Designing a minibinder against a calcineurin-like phosphoesterase

The surface that the binder covers is a patch of beta strands and loops, bordered by helices, on a calcineurin-like phosphoesterase domain-containing protein from the Terrabacteria group. All structures and binding effects described here are computed, not measured.

Target sequence: MKILAISDIEEEYLWGNFAAEKLEGVELILSCGDLAPEYLEFLVTMTNVPLLYVHGNHDQKYDFRPPQGCVCIDGSTASVLGLRIAGLGGSMRYKEGSHMYTEEDMCRRARRLDRQIRRQGGLDVFLTHAPAAGWGDLEDRAHLGFRCFNDILERWQPDLMFHGHVHGSYVRELPTETEHDCGTRIINAFGRAETIWPREEGEKMEAKERK

Starting minibinder, 67 residues: MTLLEYLGQRFADSVEEFLASAAERMERNGGAAVPFSDGGQDIILKEEKDEFIRLVREAVEEYKRRQ

Here is the predicted structure of the unmutated complex.
């Protein structure tokens, strides 16, 4: 399954200069948030590929104008083509408004989500806006990661986590992908990122050949 | 309760309207979200449309036979 993850920047490559071959083979689109609802609508309309999303901290417009034809999984689970997905949108609270949370509030959301993950029998993809604490976050209030995301990752060990929120210019010298201590691939989808699930054969074979 | 048992019961009196709406969403959006009774959801893809329609109709018929 080829997955396109998007976040934070409406890509001119896609929106301004769309061509069907640019998304050839994409079977699922995941949005990490802070994107215009019109952009999500454009992508789902032009591709007929299912699009699932969580909210970013700038997505208050979604409360009145959600993207048509897209599926919100913020605070819930979904399954698609055997892929088990769970979503937690928003960022660390730095001002009043929706889609910003204290660590404690996010922990409550994560506990409710954990029960849903247990009912679906596990987790393959974790979709967030903010990063997990210590894994692609920054030191300022707005870009702190959530510690409770690490609890979800350690408990369920999904193959993939996608997040956005952290600007590529601040982390350009860091890889856009890293591996969590629990084995989860963490992908910063700022702008766009494509990946294959399950892992590519070469990656999977090398991992299995180790003891 | 299974998802199909739930859908059979929920849509027994409106199944063709539900299926027509779901089929349209599958074609336009690549898939349609179908909620579980317990808050989760399944995304049924357009490639799964014909089988989904068949299974839901069978579930409604089974529900009606049991009533």
């Amino acid at each position: 399954m080829k997955i396109l993850a998007i976040s934070d920047i409406e890509e001119e490559y896609l929106w301004g200069n769309f061509a069907a071959e640019k998304l050839e083979g994409v079977e699922l689109i995941l949005s990490c948030g802070d994107l215009a609802p019109e952009y999500l609508e454009f992508l789902v309309t032009m591709t007929n590929v299912p699009l699932l999303y969580v909210h970013g901290n700038h997505d208050q417009k979604y409360d009145f104008r959600p993207p048509q034809g897209c599926v919100c999984i913020d605070g819930s689970t979904a399954s698609v083509l055997g892929l088990r997905i769970a979503g937690l949108g928003g960022s660390m609270r730095y001002k009043e408004g929706s889609h910003m949370y204290t660590e404690e509030d996010m922990c409550r959301r994560a506990r409710r989500l954990d029960r849903q993950i247990r009912r679906q029998g596990g987790l393959d993809v974790f979709l967030t806006h903010a990063p997990a604490a210590g894994w692609g976050d920054l030191e300022d209030r707005a870009h702190l990661g959530f510690r409770c995301f690490n609890d979800i990752l350690e408990r369920w060990q999904p193959d993939l986590m996608f997040h956005g929120h952290v600007h590529g210019s601040y982390v350009r010298e860091l890889p856009t992908e890293t591996e969590h201590d629990c084995g989860t691939r963490i992908i910063n989808a700022f702008g766009r990122a494509e990946t294959i699930w399950p892992r590519e054969e070469g990656e999977k074979m090398e991992a299995k050949e180790r003891k | 309760m299974t998802l199909l048992e739930y859908l059979g019961q929920r849509f027994a009196d409106s199944v063709e309207e539900f299926l027509a709406s779901a089929a349209e969403r599958m074609e336009r959006n690549g898939g349609a979200a179908v909620p579980f009774s317990d808050g989760g959801q399944d995304i049924i893809l357009k490639e799964e449309k014909d089988e989904f329609i068949r299974l839901v109709r069978e579930a409604v018929e089974e529900y009606k036979r049991r009533q």

Each mutant is made from the parent sequence, the best design so far, and replaces it only if predicted to bind better. Residues belong to the binder unless marked as the target's.

G40D adds an acidic side chain to the second strand of the starting design, which has no reliable placement on the target. What affinity change is expected?

Result: A decrease. The mutant cannot be placed reliably either, so contacts offer no explanation.

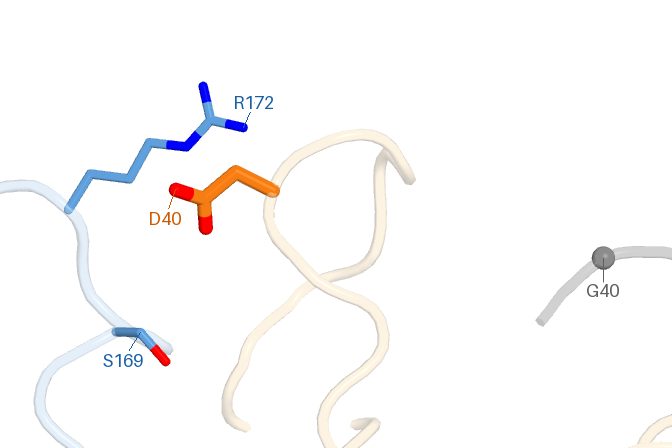
G40D near target S169 and R172, with the parent laid onto the mutant's pose; close-ups show the old side chain in gray, the new in orange and target residues in blue. In every panel, a dashed line is a polar contact in that particular model; the discussion ignores those that don't recur across predictions.

F36R replaces a first-strand phenylalanine, whose contacts are uncertain, with arginine. How does it alter the modelled interaction?

Result: The interaction is enhanced, and F36R joins the parent sequence. The binder now has a credible placement, with R36 hydrogen bonding to target T77. A long hydrogen-bond donor probably suits this polar spot better than a phenyl ring.

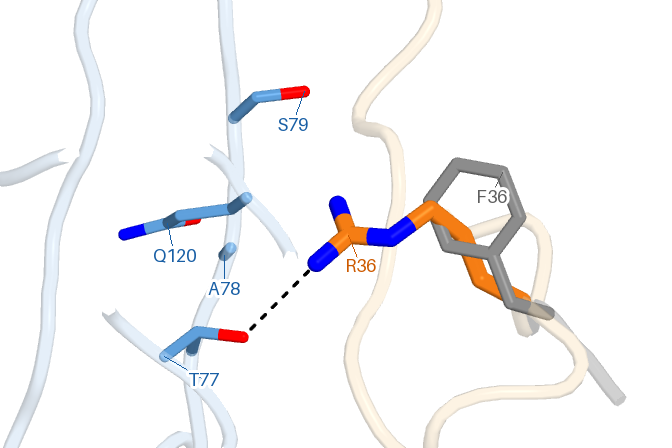
F36R with target T77, A78, S79 and Q120.

D38R reverses the charge of a loop residue that rests against target R119. Is this mutant predicted to bind more tightly or more loosely than the parent sequence?

Result: Far more loosely. It has no dependable binding mode, plausibly because a favorable pairing of opposite charges gives way to repulsion.

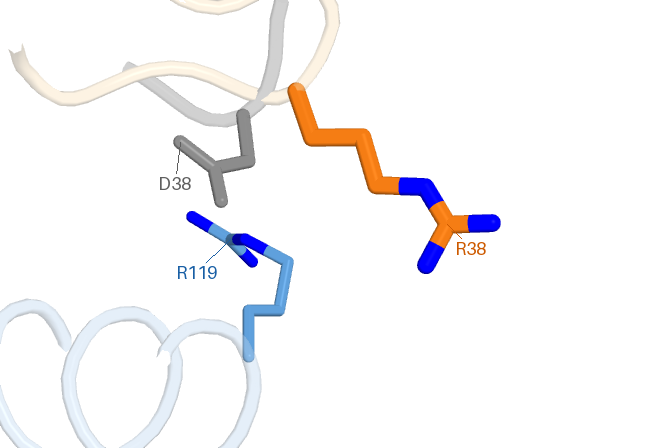
D38R with target R119.

I43L alters a second-strand residue that contacts target L52, V71, S79 and V80 and pairs its backbone with that of target S79. Does the modelled binder become less sticky?

Result: Yes, much less sticky, and its placement becomes uncertain. Leucine is the same size as isoleucine but branches farther from the backbone, so shape or strand preference probably matters here.

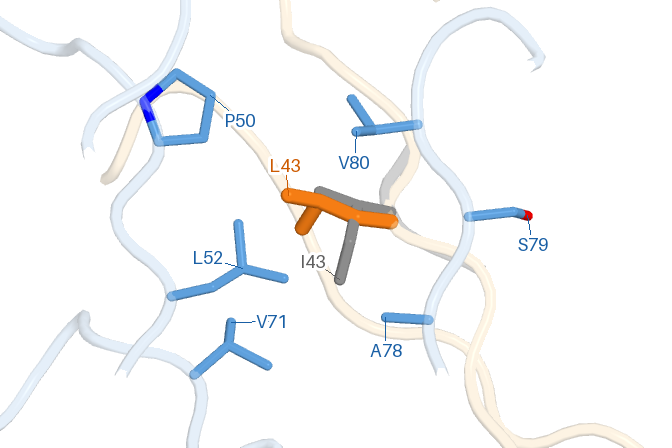
I43L with target P50, L52, V71, A78, S79 and V80.

A33M lengthens a first-strand side chain that sits against target V71. Does predicted binding go up, go down or stay flat?

Result: Sharply down. No convincing complex remains, which suggests that the space beside target V71 is too small for methionine.

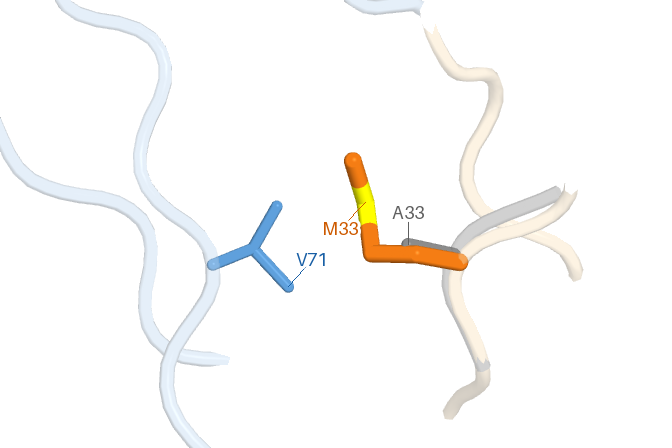
A33M, laid onto the parent's pose, with target V71.

D42T puts threonine in place of a second-strand aspartate that hydrogen bonds to target S79. Is it tolerated without loss of predicted affinity?

Result: Yes, and predicted affinity even improves greatly, so D42T is carried forward with F36R. T42 keeps the bond to target S79 and R36 gains one to the same serine, while G30 loses its backbone bond with target N48. Threonine favors strands and may steady this one while still offering a hydroxyl.

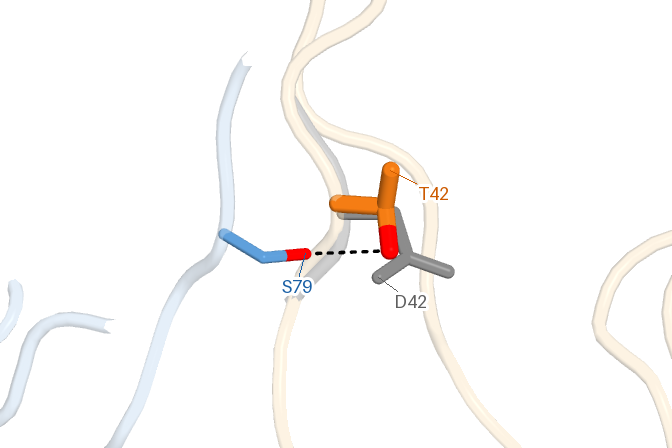
D42T with target S79.

A33V adds two methyl groups to the alanine lying against target V71. What is the expected change in affinity?

Result: A large decrease. V33 still meets target V71, but the binder shifts. R36 loses its hydrogen bond to target Q120, Q41 its backbone bond with target T77, and I43 its contact with target V71. As with methionine, extra bulk seems to prevent a close fit.

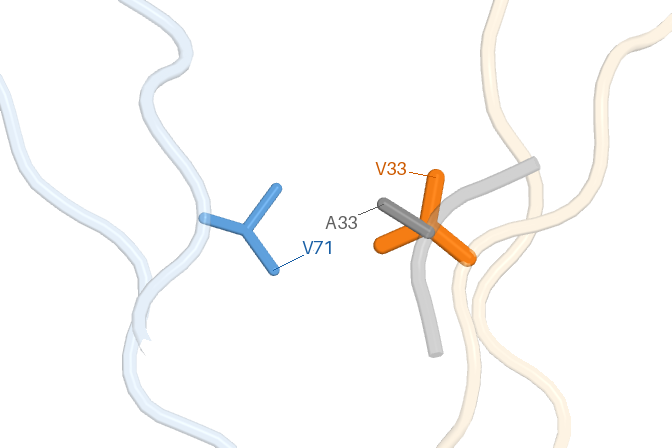
A33V with target V71.

Q41S shortens a second-strand glutamine that hydrogen bonds to the backbone of target C72 and pairs its own backbone with target T77 and S79. What happens to the computed interaction?

Result: It is diminished. S41 preserves the backbone pairing and touches target A78, but the bond to target C72 disappears, as does the contact of N29 with target V44. Serine probably lacks the reach to anchor the strand as glutamine does.

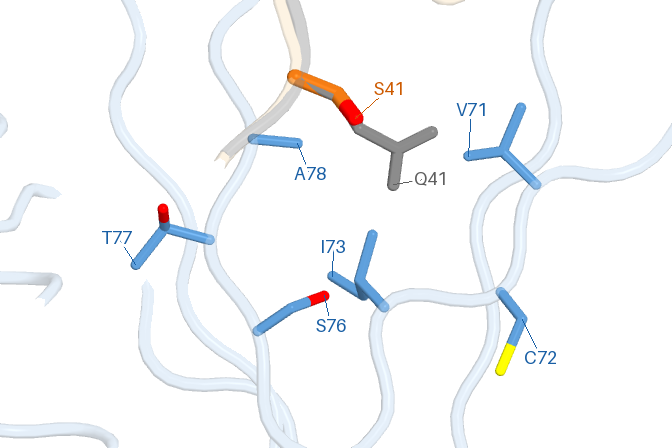
Q41S with target V71, C72, I73, S76, T77 and A78.

I43W places a large aromatic group where isoleucine now nestles among target P50, L52, V71 and V80. Relative to the parent sequence, is predicted binding tighter or looser?

Result: Far looser. The mutant has no trustworthy placement. Although the patch is hydrophobic, tryptophan is likely too bulky to fit while the backbone stays paired with target S79.

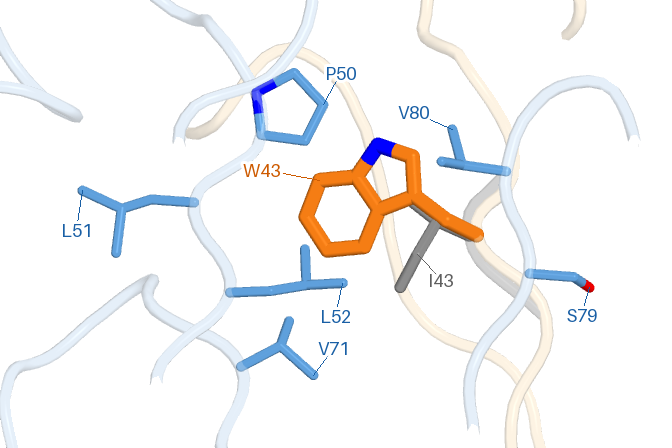
I43W, laid onto the parent's pose, with target P50, L51, L52, V71, S79 and V80.

D38L swaps the loop aspartate beside target R119 for a nonpolar residue of similar shape. Is the binder expected to become less sticky?

Result: Yes, far less sticky, with no well-defined position on the target. Leucine brings no positive charge, so losing the carboxylate may be damaging even without repulsion.

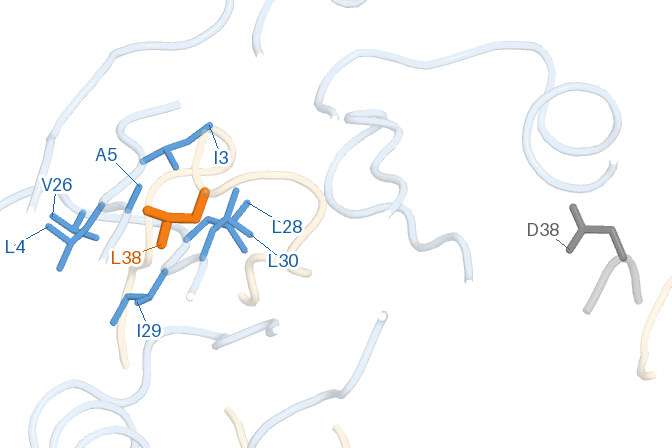
D38L, laid onto the parent's pose, with target I3, L4, A5, V26, L28, I29 and L30.

R28Q removes the charge from a second-helix residue whose backbone hydrogen bonds to target N48. Is computed binding up, down or flat?

Result: Down, by a wide margin. Q28 makes the same backbone bond, so the contacts do not account for the loss.

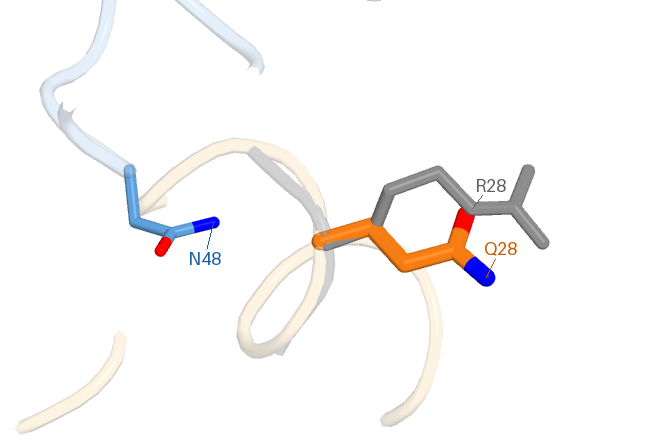
R28Q with target N48.

L45F enlarges a second-strand leucine that lies against target P50, V80 and L81. Is the mutation tolerated without loss of modelled affinity?

Result: No, much of it is lost, and the binder's placement becomes unreliable. A flat, rigid ring probably fits this nonpolar patch less well than leucine.

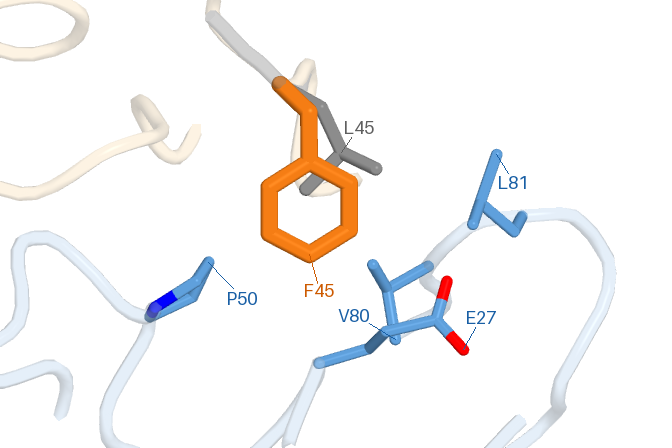
L45F, laid onto the parent's pose, with target E27, P50, V80 and L81.

I43L comes up again, now in a parent sequence carrying T42, where I43 touches target P50, L52, V71 and V80. What affinity change is expected in this setting?

Result: A large decrease, again without a dependable binding mode. The apparent preference for isoleucine's shape holds with either aspartate or threonine next door.

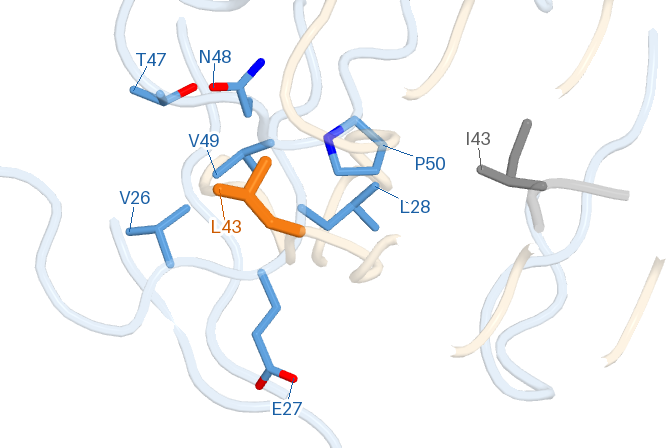
I43L, laid onto the parent's pose, with target V26, E27, L28, T47, N48, V49 and P50.

T42N substitutes an amide side chain for the threonine that hydrogen bonds to target S79. How does this alter the predicted interaction?

Result: It is greatly diminished. N42 only grazes target S79, and R36 loses its bond to that serine, although G30 regains its backbone bond with target N48. Since asparagine is also neutral, threonine's advantage over aspartate likely involves its hydroxyl or branching, beyond any effect of charge.

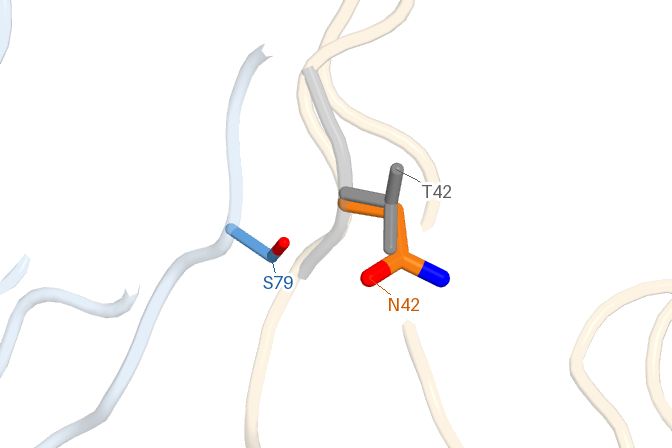
T42N with target S79.

D38N turns the carboxylate next to target R119 into an amide of nearly the same size. Does the binder lose stickiness in the prediction?

Result: Yes, a great deal, and it can no longer be placed with confidence. Arginine, leucine and asparagine all fare badly here, which points to the negative charge as the feature that matters.

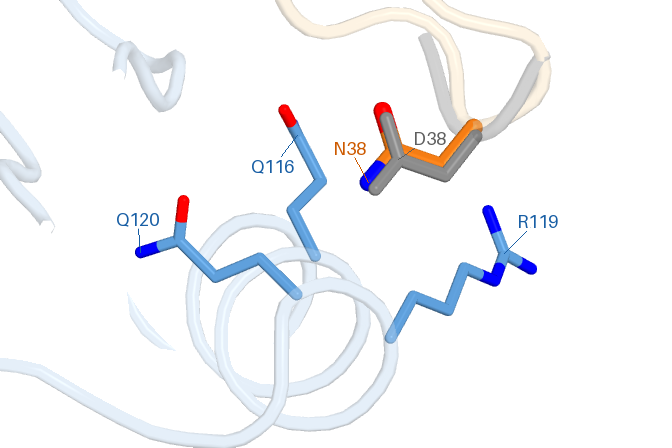
D38N, laid onto the parent's pose, with target Q116, R119 and Q120.

G39S adds a small side chain at the start of the second strand, where glycine just brushes target Q116. Is the mutant a tighter or a looser binder in the model?

Result: Much looser, with no clear placement. So faint a contact explains little, but glycine may allow a backbone bend out of the loop that serine disfavors.

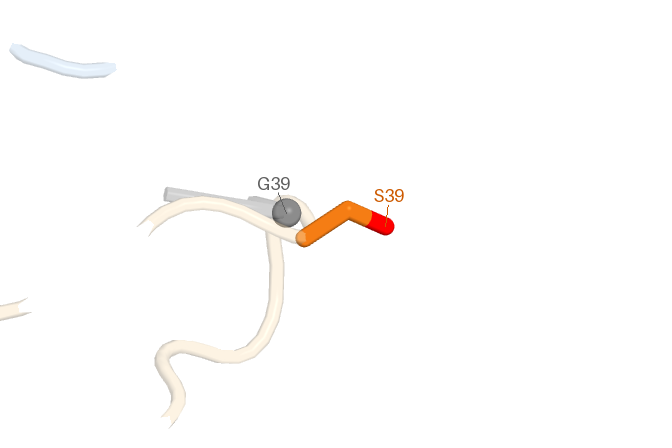
G39S, laid onto the parent's pose, with no target residue close enough to be drawn.

G31V puts a branched, nonpolar side chain on the first strand, where glycine makes only glancing contact with target P50. Is the binder predicted to become less sticky?

Result: Yes, far less sticky, and no reliable complex emerges. Valine branches right beside the backbone, which may crowd this position or distort the start of the strand.

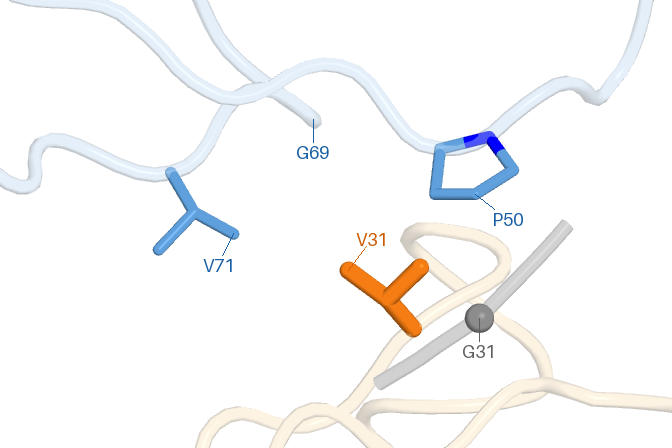
G31V with target P50, G69 and V71.

G31Y gives the same glycine, at the edge of target P50, an aromatic ring tipped with a hydroxyl. Does predicted binding rise, fall or stay flat?

Result: It rises, and G31Y is kept. Y31 lies against target V49 and P50 and hydrogen bonds to the backbone of target L51 and G69. N29 gains a backbone bond to target N48 but loses contact with target G69, and L45 no longer touches target V80. Unlike valine, tyrosine carries its bulk away from the backbone, which probably lets it cover nonpolar surface and reach polar groups beyond.

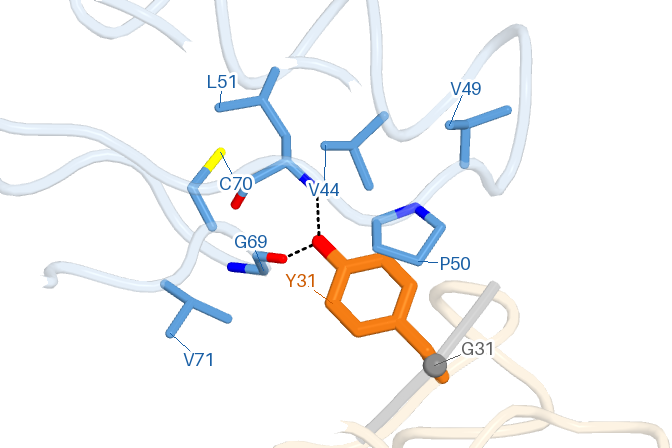
G31Y with target V44, V49, P50, L51, G69, C70 and V71.

The best design overall is G31Y+F36R+D42T. It is predicted to bind far better than the starting design, and its interface is modelled with confidence.

Final sequence: MTLLEYLGQRFADSVEEFLASAAERMERNGYAAVPRSDGGQTIILKEEKDEFIRLVREAVEEYKRRQ

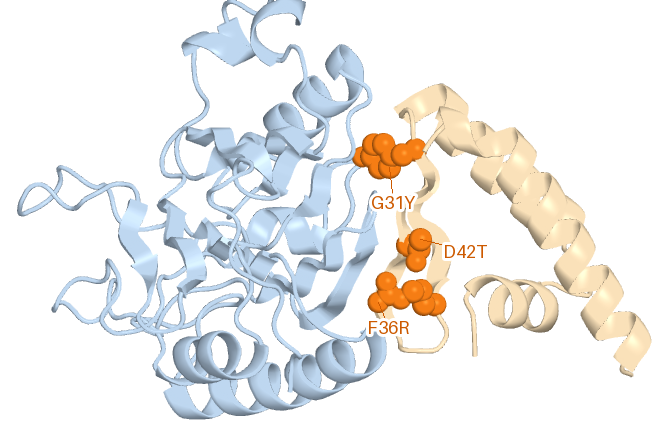
The whole final complex, with the target in pale blue, the binder in pale orange and side chains that differ from the start as orange spheres.

Against this target, the predictions favor a binder strand that pairs with the backbone of target T77 and S79, here through Q41 and I43. Polar side chains support that pairing: glutamine at 41 reaches target C72, threonine at 42 bonds to target S79, and arginine at 36 links target T77, S79 and Q120. A negative charge at 38 is favored beside target R119.

On the nonpolar side, the predictions favor closely matched shapes: isoleucine at 43 among target P50, L52, V71 and V80, leucine at 45 against target P50 and L81, a small alanine at 33 over target V71, and tyrosine at 31 across target V49 and P50. They also favor keeping R28 and G39, for reasons the contacts leave open. They disfavor extra bulk at 33, 43 or 45, valine at 31 and serine at 41, and they warn that even mutations as conservative as I43L, D38N and T42N can cost much of the predicted affinity.